How does a small helical protein grip a surface that offers so much charge and so little grease? This site on bacterial arsenate reductase is lined with lysines, arginines, glutamines and threonines, all comfortable in water, and a binder must repay them for the water it displaces. Every structure and binding outcome here comes from computation, not measurement.

Here is the target: MKQIYHLATCQTCKKALEFLNPGPEVEVIEIKSQGITADALDKMAEFAGSYEDLFSRRAQLYKKRGLAEQSLTEQDYRSLILEHYTFLKRPVVLTDTNVFAGHAKATLEAAKTALSQ

And here is our starting minibinder, 84 residues long: GYTEKDFRRIARELRRTYRKLDRLAKRKGKYSRRVRRQIRKSKRYARRVQRILDRNLKRIPLELIEDLDEALYDLENLIEELEQ

Predicted complex (target, then binder):
């Protein structure tokens, strides 16, 4: 299983996908229109070590709801990501054994290697 | 939903962010096509938000909030790329 979660209109994601150049065996999932399943998110968090590591504080809802002033638990991060796609860091590459979240060059290089295995 | 206060905050954040990118890119000599394009796009969004605020329009498109969120996300990523 090889999956890439992205936002189609996001330039960061567009550039990442060009670099990753996934083959036809890789499922490309657009997070706004297709959403994120609980099962997929739970698997991402298992590999990442936390839901917090998958959570984006750049989302406008994070600011609007004043979440910086709250003590969020792992269950909170999970619930927020499932509620609104902007809370998921993007892109996310998910395999049977690993997760790679974000646009950092080293992260994308590692993800590209994992996608070829 | 998103209020006038939210749009004022987002517009200020957007202007602050693309100005930061502009200064950083000039200082580092890395004023690429990607940087120029994103700044121009962000300025257009900031102007659109300001027109909405000036007209005190009752209905604000949800798509605009999503566009602003994406523009800010891409601006911040370019800043991080230049700071590396």

Its third helix runs past the target's Thr12, Arg58 and Arg90, while its amino-terminal end meets the target's Gln60, Lys63 and Lys64. Each step mutates the best binder so far, the running best.

We begin with arginine 9 to asparagine and asparagine 77 to aspartate, predicted to bind more loosely, so the starting design stays. In helix 1, position 9 loses its hydrogen bond to target Gln60. In helix 3, position 77 keeps target Thr12 and His103 but releases Arg58. Either loss could be responsible.

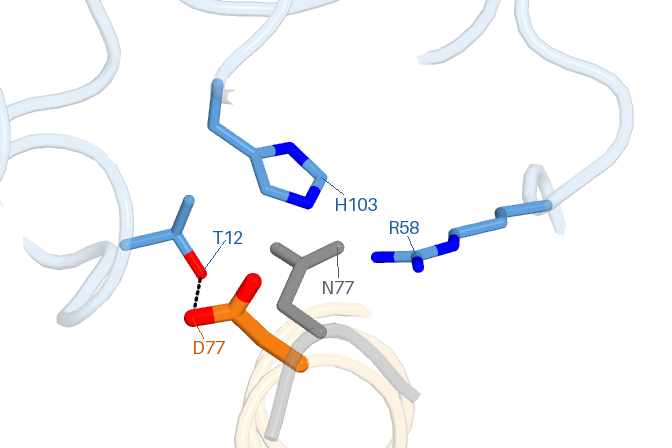
Asparagine 77 to aspartate, with the old side chain gray, the new one orange, and target Thr12, Arg58 and His103 blue. Only one of the repeated predictions is pictured each time, with dashes for its possible hydrogen bonds; only those that persist from model to model count as bonds in the text.

Suppose the binder acquires aspartate 69 to serine and tyrosine 73 to glutamine. The modelled complex is far more stable, and becomes the running best. On helix 3, Ser69 preserves a hydrogen bond to the backbone of target Gln60. Where the tyrosine lay against target Cys10, Arg58 and Arg90, the slimmer glutamine bonds to Arg58's backbone. The binder also repositions: its amino terminus leaves target Lys64, its Tyr18 reaches target Gln11, and its Gln50 and Leu53 meet target Gln60. Smaller side chains may permit this seating, though we cannot divide the credit.

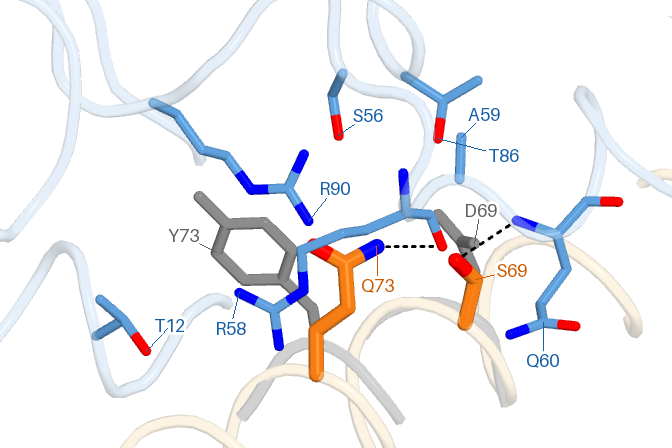
Tyrosine 73 to glutamine and aspartate 69 to serine, near target Arg58, Gln60 and Arg90.

Changing tyrosine 31 to lysine and leucine 72 to isoleucine seems to do nothing for predicted binding, and neither is kept. Before and after, loop position 31 has no lasting target partner, and position 72 only grazes target Gln60.

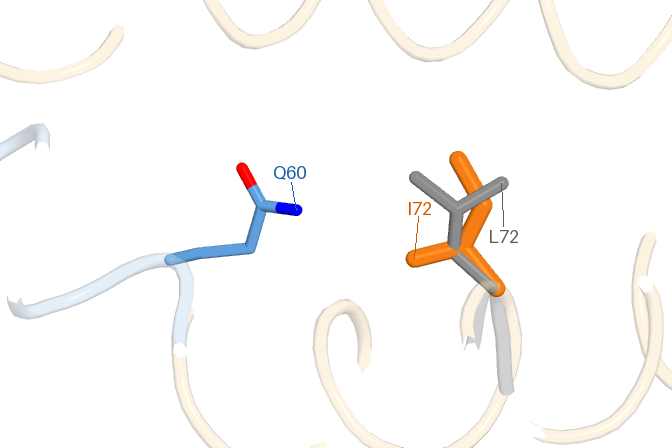
Leucine 72 to isoleucine, beside target Gln60.

For arginine 59 to asparagine with leucine 62 to aspartate, computed affinity is flat, so the running best stands. Early in helix 3, Asp62 stays against target Leu61 and adds a salt bridge to Lys64. However, that lysine loses its hydrogen bonds to the backbone of binder helix 2, and its faint contact with position 59. Gain and loss may cancel.

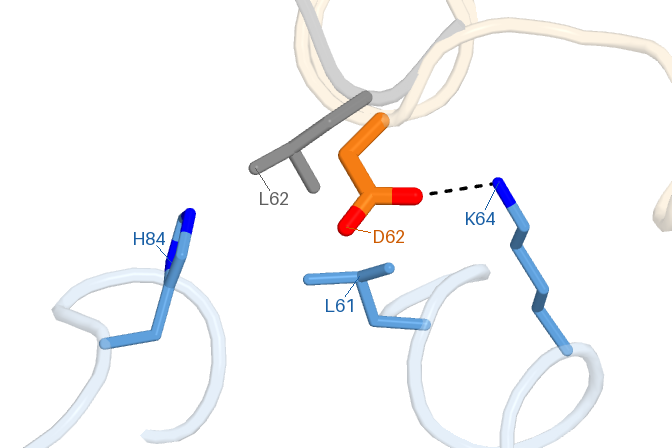
Leucine 62 to aspartate, near target Leu61, Lys64 and His84.

A binder with glutamine 50 to asparagine and aspartate 74 to asparagine is predicted to be far weaker, and is dropped. It cannot be placed reliably, so we have only the old contacts. Gln50 bonds to target Gln60, while Asp74 bonds to the target's Thr12 side chain and the backbone of Gln11 and Thr12. Shortening the first or neutralizing the second could undo those bonds.

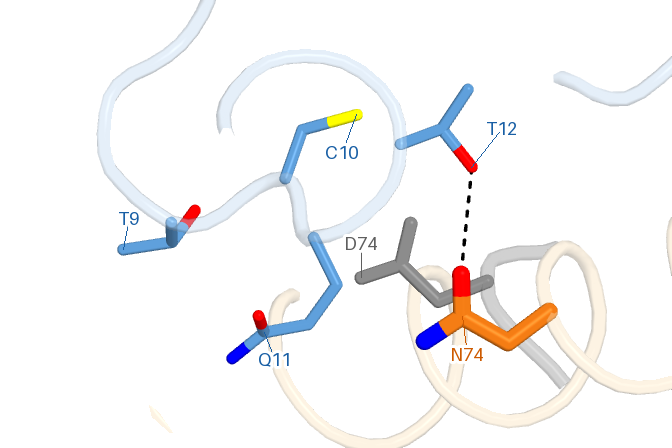
Aspartate 74 to asparagine, with target Cys10, Gln11 and Thr12.

Next come leucine 62 to aspartate and asparagine 77 to aspartate, predicted to bind more tightly, and both are carried forward. Asp62 again pairs with target Lys64, and Asp77 turns a hydrogen bond with target Arg58 into a salt bridge while holding Thr12. Acids plausibly suit these basic neighbors. Yet each mutation has appeared before without a gain, so the partner mutation or the pose probably matters.

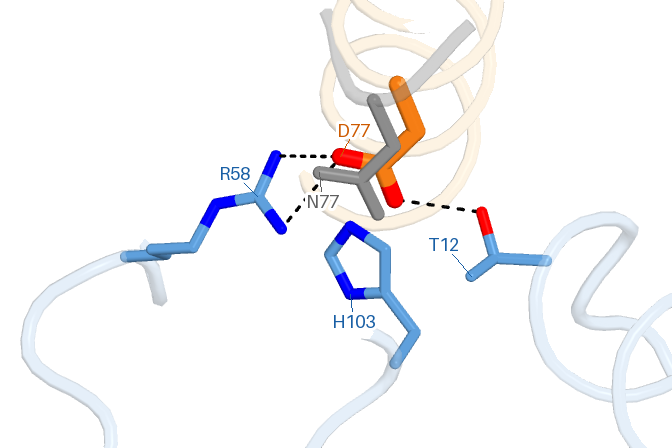
Asparagine 77 to aspartate, among target Thr12, Arg58 and His103.

If we take glutamate 76 to aspartate and aspartate 77 to histidine, the complex is expected to be less stable, so we keep neither. The shorter Asp76 scarcely reaches target Arg58, and His77 offers it a hydrogen bond in place of a salt bridge. A new bridge from binder Glu80 apparently cannot repay the two lost.

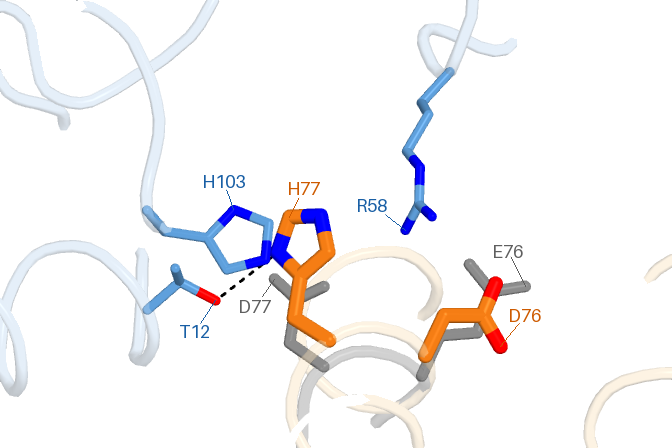
Aspartate 77 to histidine and glutamate 76 to aspartate, near target Thr12, Arg58 and His103.

Changing tyrosine 18 to leucine and serine 69 to aspartate seems to hurt predicted binding badly, and both are discarded. On helix 1, Leu18 loses the tyrosine's hold on target Gln11 and Lys15. Asp69 still bonds to target Gln60, but helix 2 leaves that residue and the binder's amino terminus returns to target Lys64, recalling the starting arrangement.

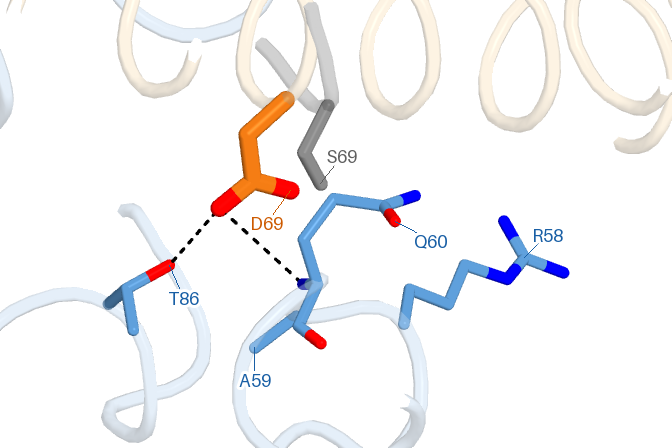
Serine 69 to aspartate, near target Ala59, Gln60 and Thr86.

With serine 69 to aspartate and glutamate 70 to tyrosine, computed affinity falls steeply, and the running best stays. Tyr70 still rests on target Leu7 and Thr9, but lacks the glutamate's hydrogen bonds to Thr9 and the Cys10 backbone. The binder slips back again. Asp69 is the common suspect, although it is never tested alone.

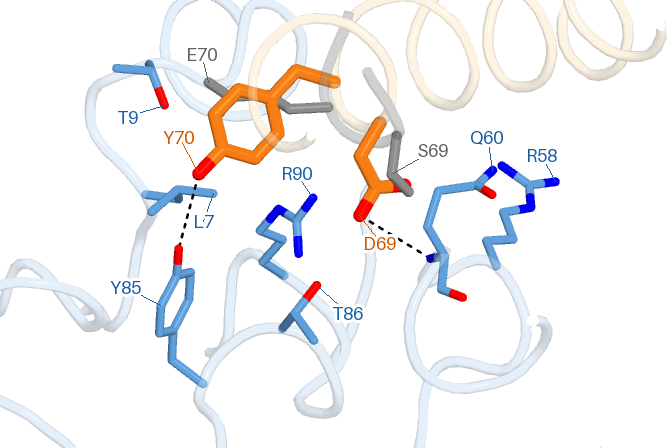
Glutamate 70 to tyrosine and serine 69 to aspartate, near target Leu7, Thr9 and Gln60.

A binder carrying glutamine 73 to tyrosine and aspartate 77 to asparagine is modelled as much weaker, and is set aside. The ring returns to target Cys10, Arg58 and Arg90, position 77 gives up its salt bridge, and binder Tyr18 and Asp22 lose contacts as the pose shifts. Ser69 by itself apparently cannot hold the newer seating.

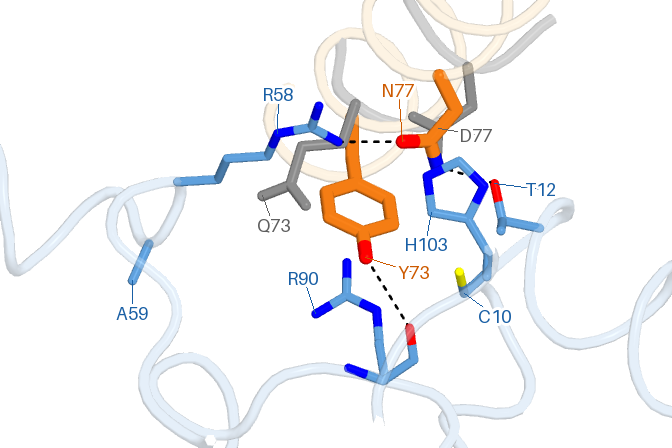
Aspartate 77 to asparagine and glutamine 73 to tyrosine, near target Thr12, Arg58 and Arg90.

Now consider lysine 58 to glutamate and glutamate 66 to methionine, predicted to be indistinguishable from the running best, which stays. Binder position 58 only brushes target Lys64 with either charge. On helix 3, Met66 keeps target Leu61 and trades His84 for Tyr85 and Thr86, perhaps an even exchange.

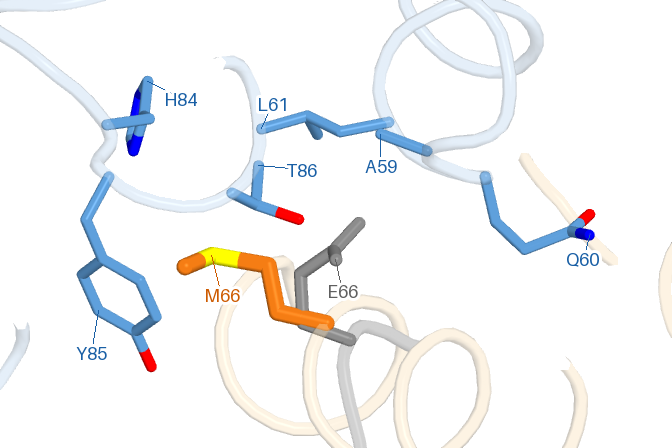
Glutamate 66 to methionine, near target Leu61, His84, Tyr85 and Thr86.

Assuming we mutate tyrosine 18 to phenylalanine and aspartate 22 to glutamate, the modelled complex is far less stable, and we leave both behind. These look conservative, one hydroxyl removed and one methylene added. Yet both original residues engage target Lys15, by hydrogen bond and salt bridge, and neither replacement keeps a steady contact as the binder shifts. Exact geometry may matter here.

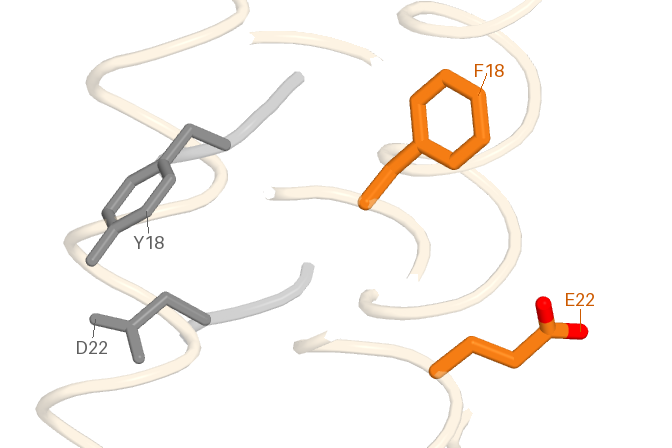
Tyrosine 18 to phenylalanine and aspartate 22 to glutamate, with the old binder laid onto the new pose and no target residue near enough to draw.

Changing serine 69 to threonine and glutamine 73 to arginine appears to hurt predicted binding, so neither stays. Thr69 keeps the serine's contacts, but Arg73 puts positive charge beside target Arg58 and Arg90, and neighboring binder Asp74 loses its bonds to target Thr12. Repulsion is the likelier explanation.

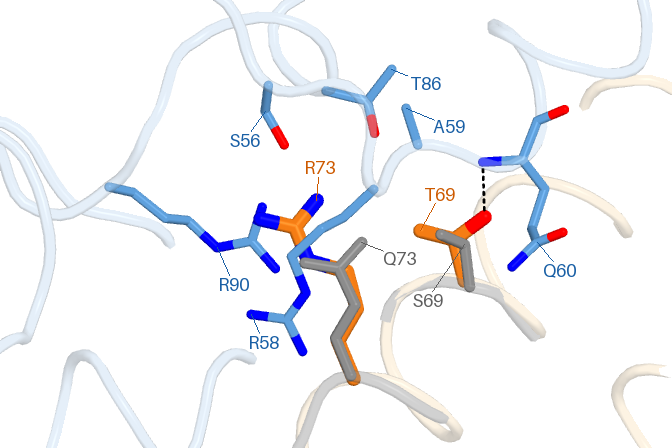
Glutamine 73 to arginine and serine 69 to threonine, near target Arg58, Gln60 and Arg90.

For leucine 57 to arginine with glutamine 73 to glutamate, computed affinity is level, and the running best is unchanged. On helix 2, Arg57 lies against target Lys63 and Lys64 as leucine does. Glu73 converts a hydrogen bond with target Arg90 into a salt bridge, whose benefit may be spent stripping water from the charges or losing binder Asp54's bridge to target Lys63.

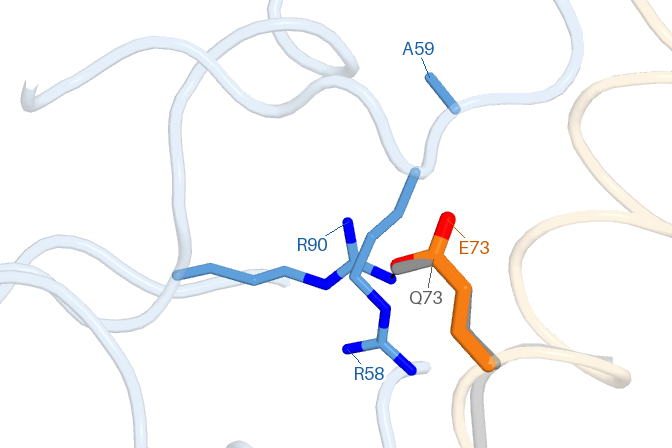
Glutamine 73 to glutamate, near target Arg58, Ala59 and Arg90.

A binder with leucine 53 to glutamine and serine 69 to tyrosine is expected to be far weaker, and is dropped. No trustworthy pose emerges. Both original residues sit against target Gln60, where a bulky ring may not fit and a polar amide may replace leucine poorly.

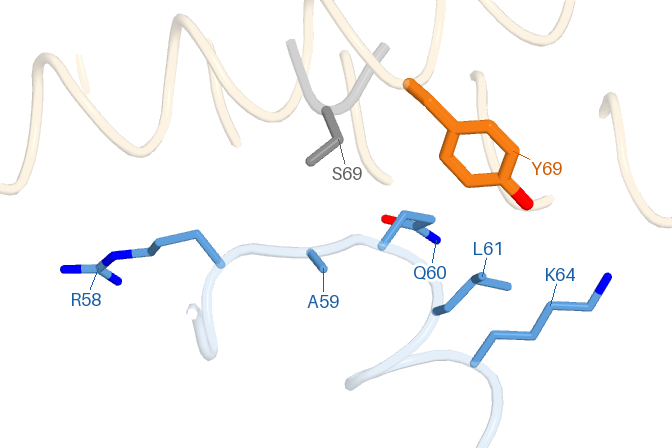
Serine 69 to tyrosine, with target Ala59, Gln60 and Leu61.

Take isoleucine 60 to tryptophan and isoleucine 65 to histidine, predicted to bind more loosely and so not retained. The binder's loop residue 60 keeps its backbone bond to target Lys64. His65, however, loses the isoleucine's contact with target Leu61, while binder Gln50 and Ser69 release target Gln60, suggesting disturbed packing around that glutamine.

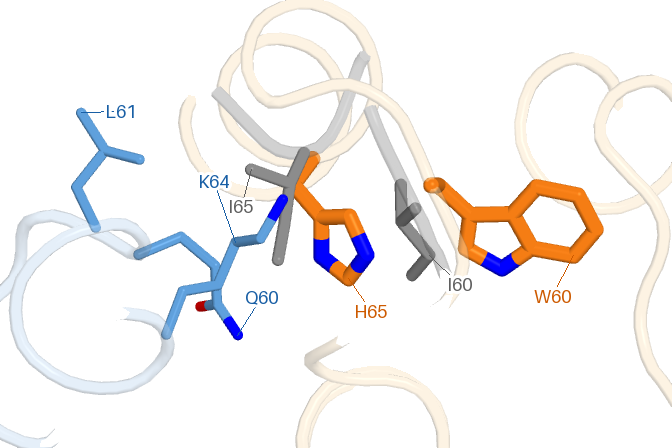
Isoleucine 65 to histidine and isoleucine 60 to tryptophan, near target Gln60, Leu61 and Lys64.

Changing tyrosine 18 to histidine and lysine 58 to glutamate seems to leave predicted binding as it is, and neither is adopted. Position 58 remains peripheral. His18 loses the bond to target Lys15 but still leans on Gln11, so that bond looks dispensable, at least with a polar ring here and binder Asp22 intact.

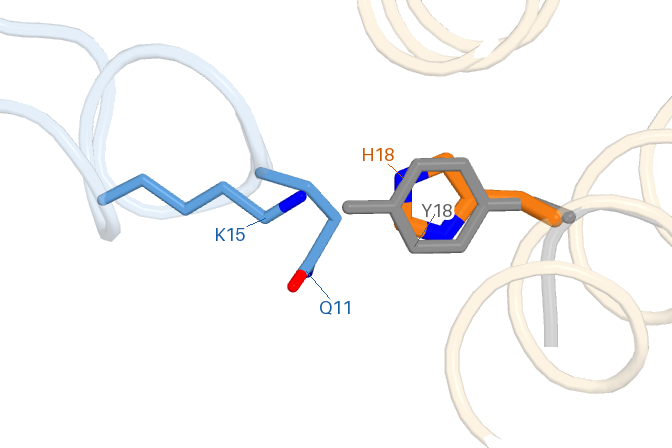
Tyrosine 18 to histidine, beside target Gln11 and Lys15.

With leucine 53 to isoleucine and aspartate 77 to lysine, computed affinity drops sharply, and both are rejected. There is no reliable pose to inspect. Lysine would face target Arg58 with like charge where aspartate forms a salt bridge, though altered branching against target Gln60 could contribute too.

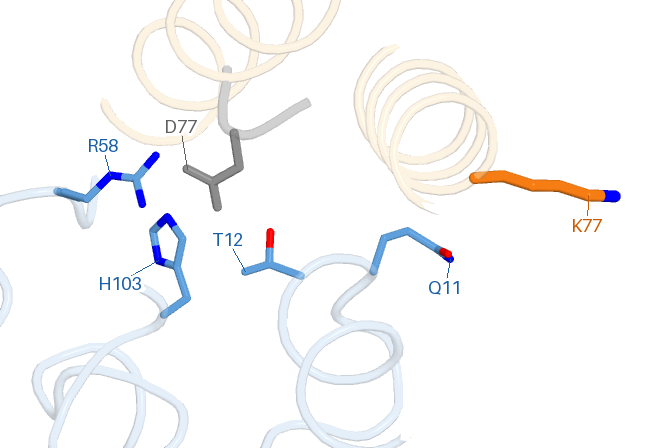
Aspartate 77 to lysine, laid onto the earlier design's pose, near target Thr12, Arg58 and His103.

The best design overall is therefore the one from the sixth step, with Asp62, Ser69, Gln73 and Asp77. Its interface is confidently modelled, and its predicted binding is far better than at the start.

Here is its sequence: GYTEKDFRRIARELRRTYRKLDRLAKRKGKYSRRVRRQIRKSKRYARRVQRILDRNLKRIPDELIEDLSEALQDLEDLIEELEQ

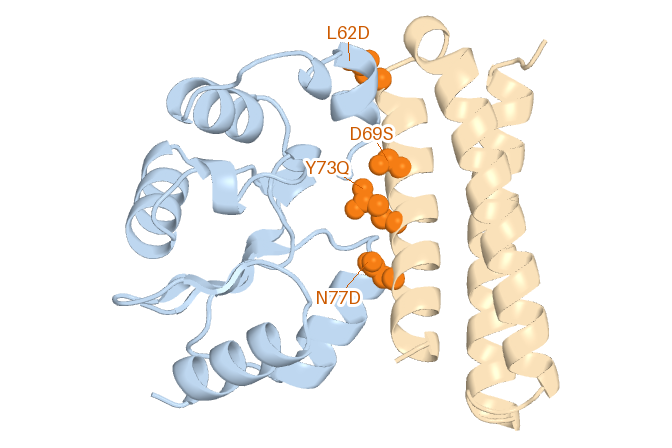
The final complex, with the target pale blue, the binder pale orange, and side chains that differ from the start as orange spheres.

So what does this target want? The predictions favor an acidic third helix: Asp62 for target Lys64, Glu76 and Asp77 for target Arg58, and Glu70 and Asp74 hydrogen bonding along the target's Thr9 to Thr12. Among these they favor a small serine at 69 and a slender glutamine, or perhaps glutamate, at 73. On the flanks, they favor Gln50, Leu53 and Ile65 around target Gln60, and a polar ring at 18 with Asp22 facing target Gln11 and Lys15.

Because the mutations come in pairs, individual preferences remain inferences. Still, the predictions argue against positive charge at 73 or 77, tyrosine at 69 or 73, and a purely hydrophobic residue at 18. They also disfavor the designs with aspartate at 69, so even on this basic surface, an acid seems useful only where it fits.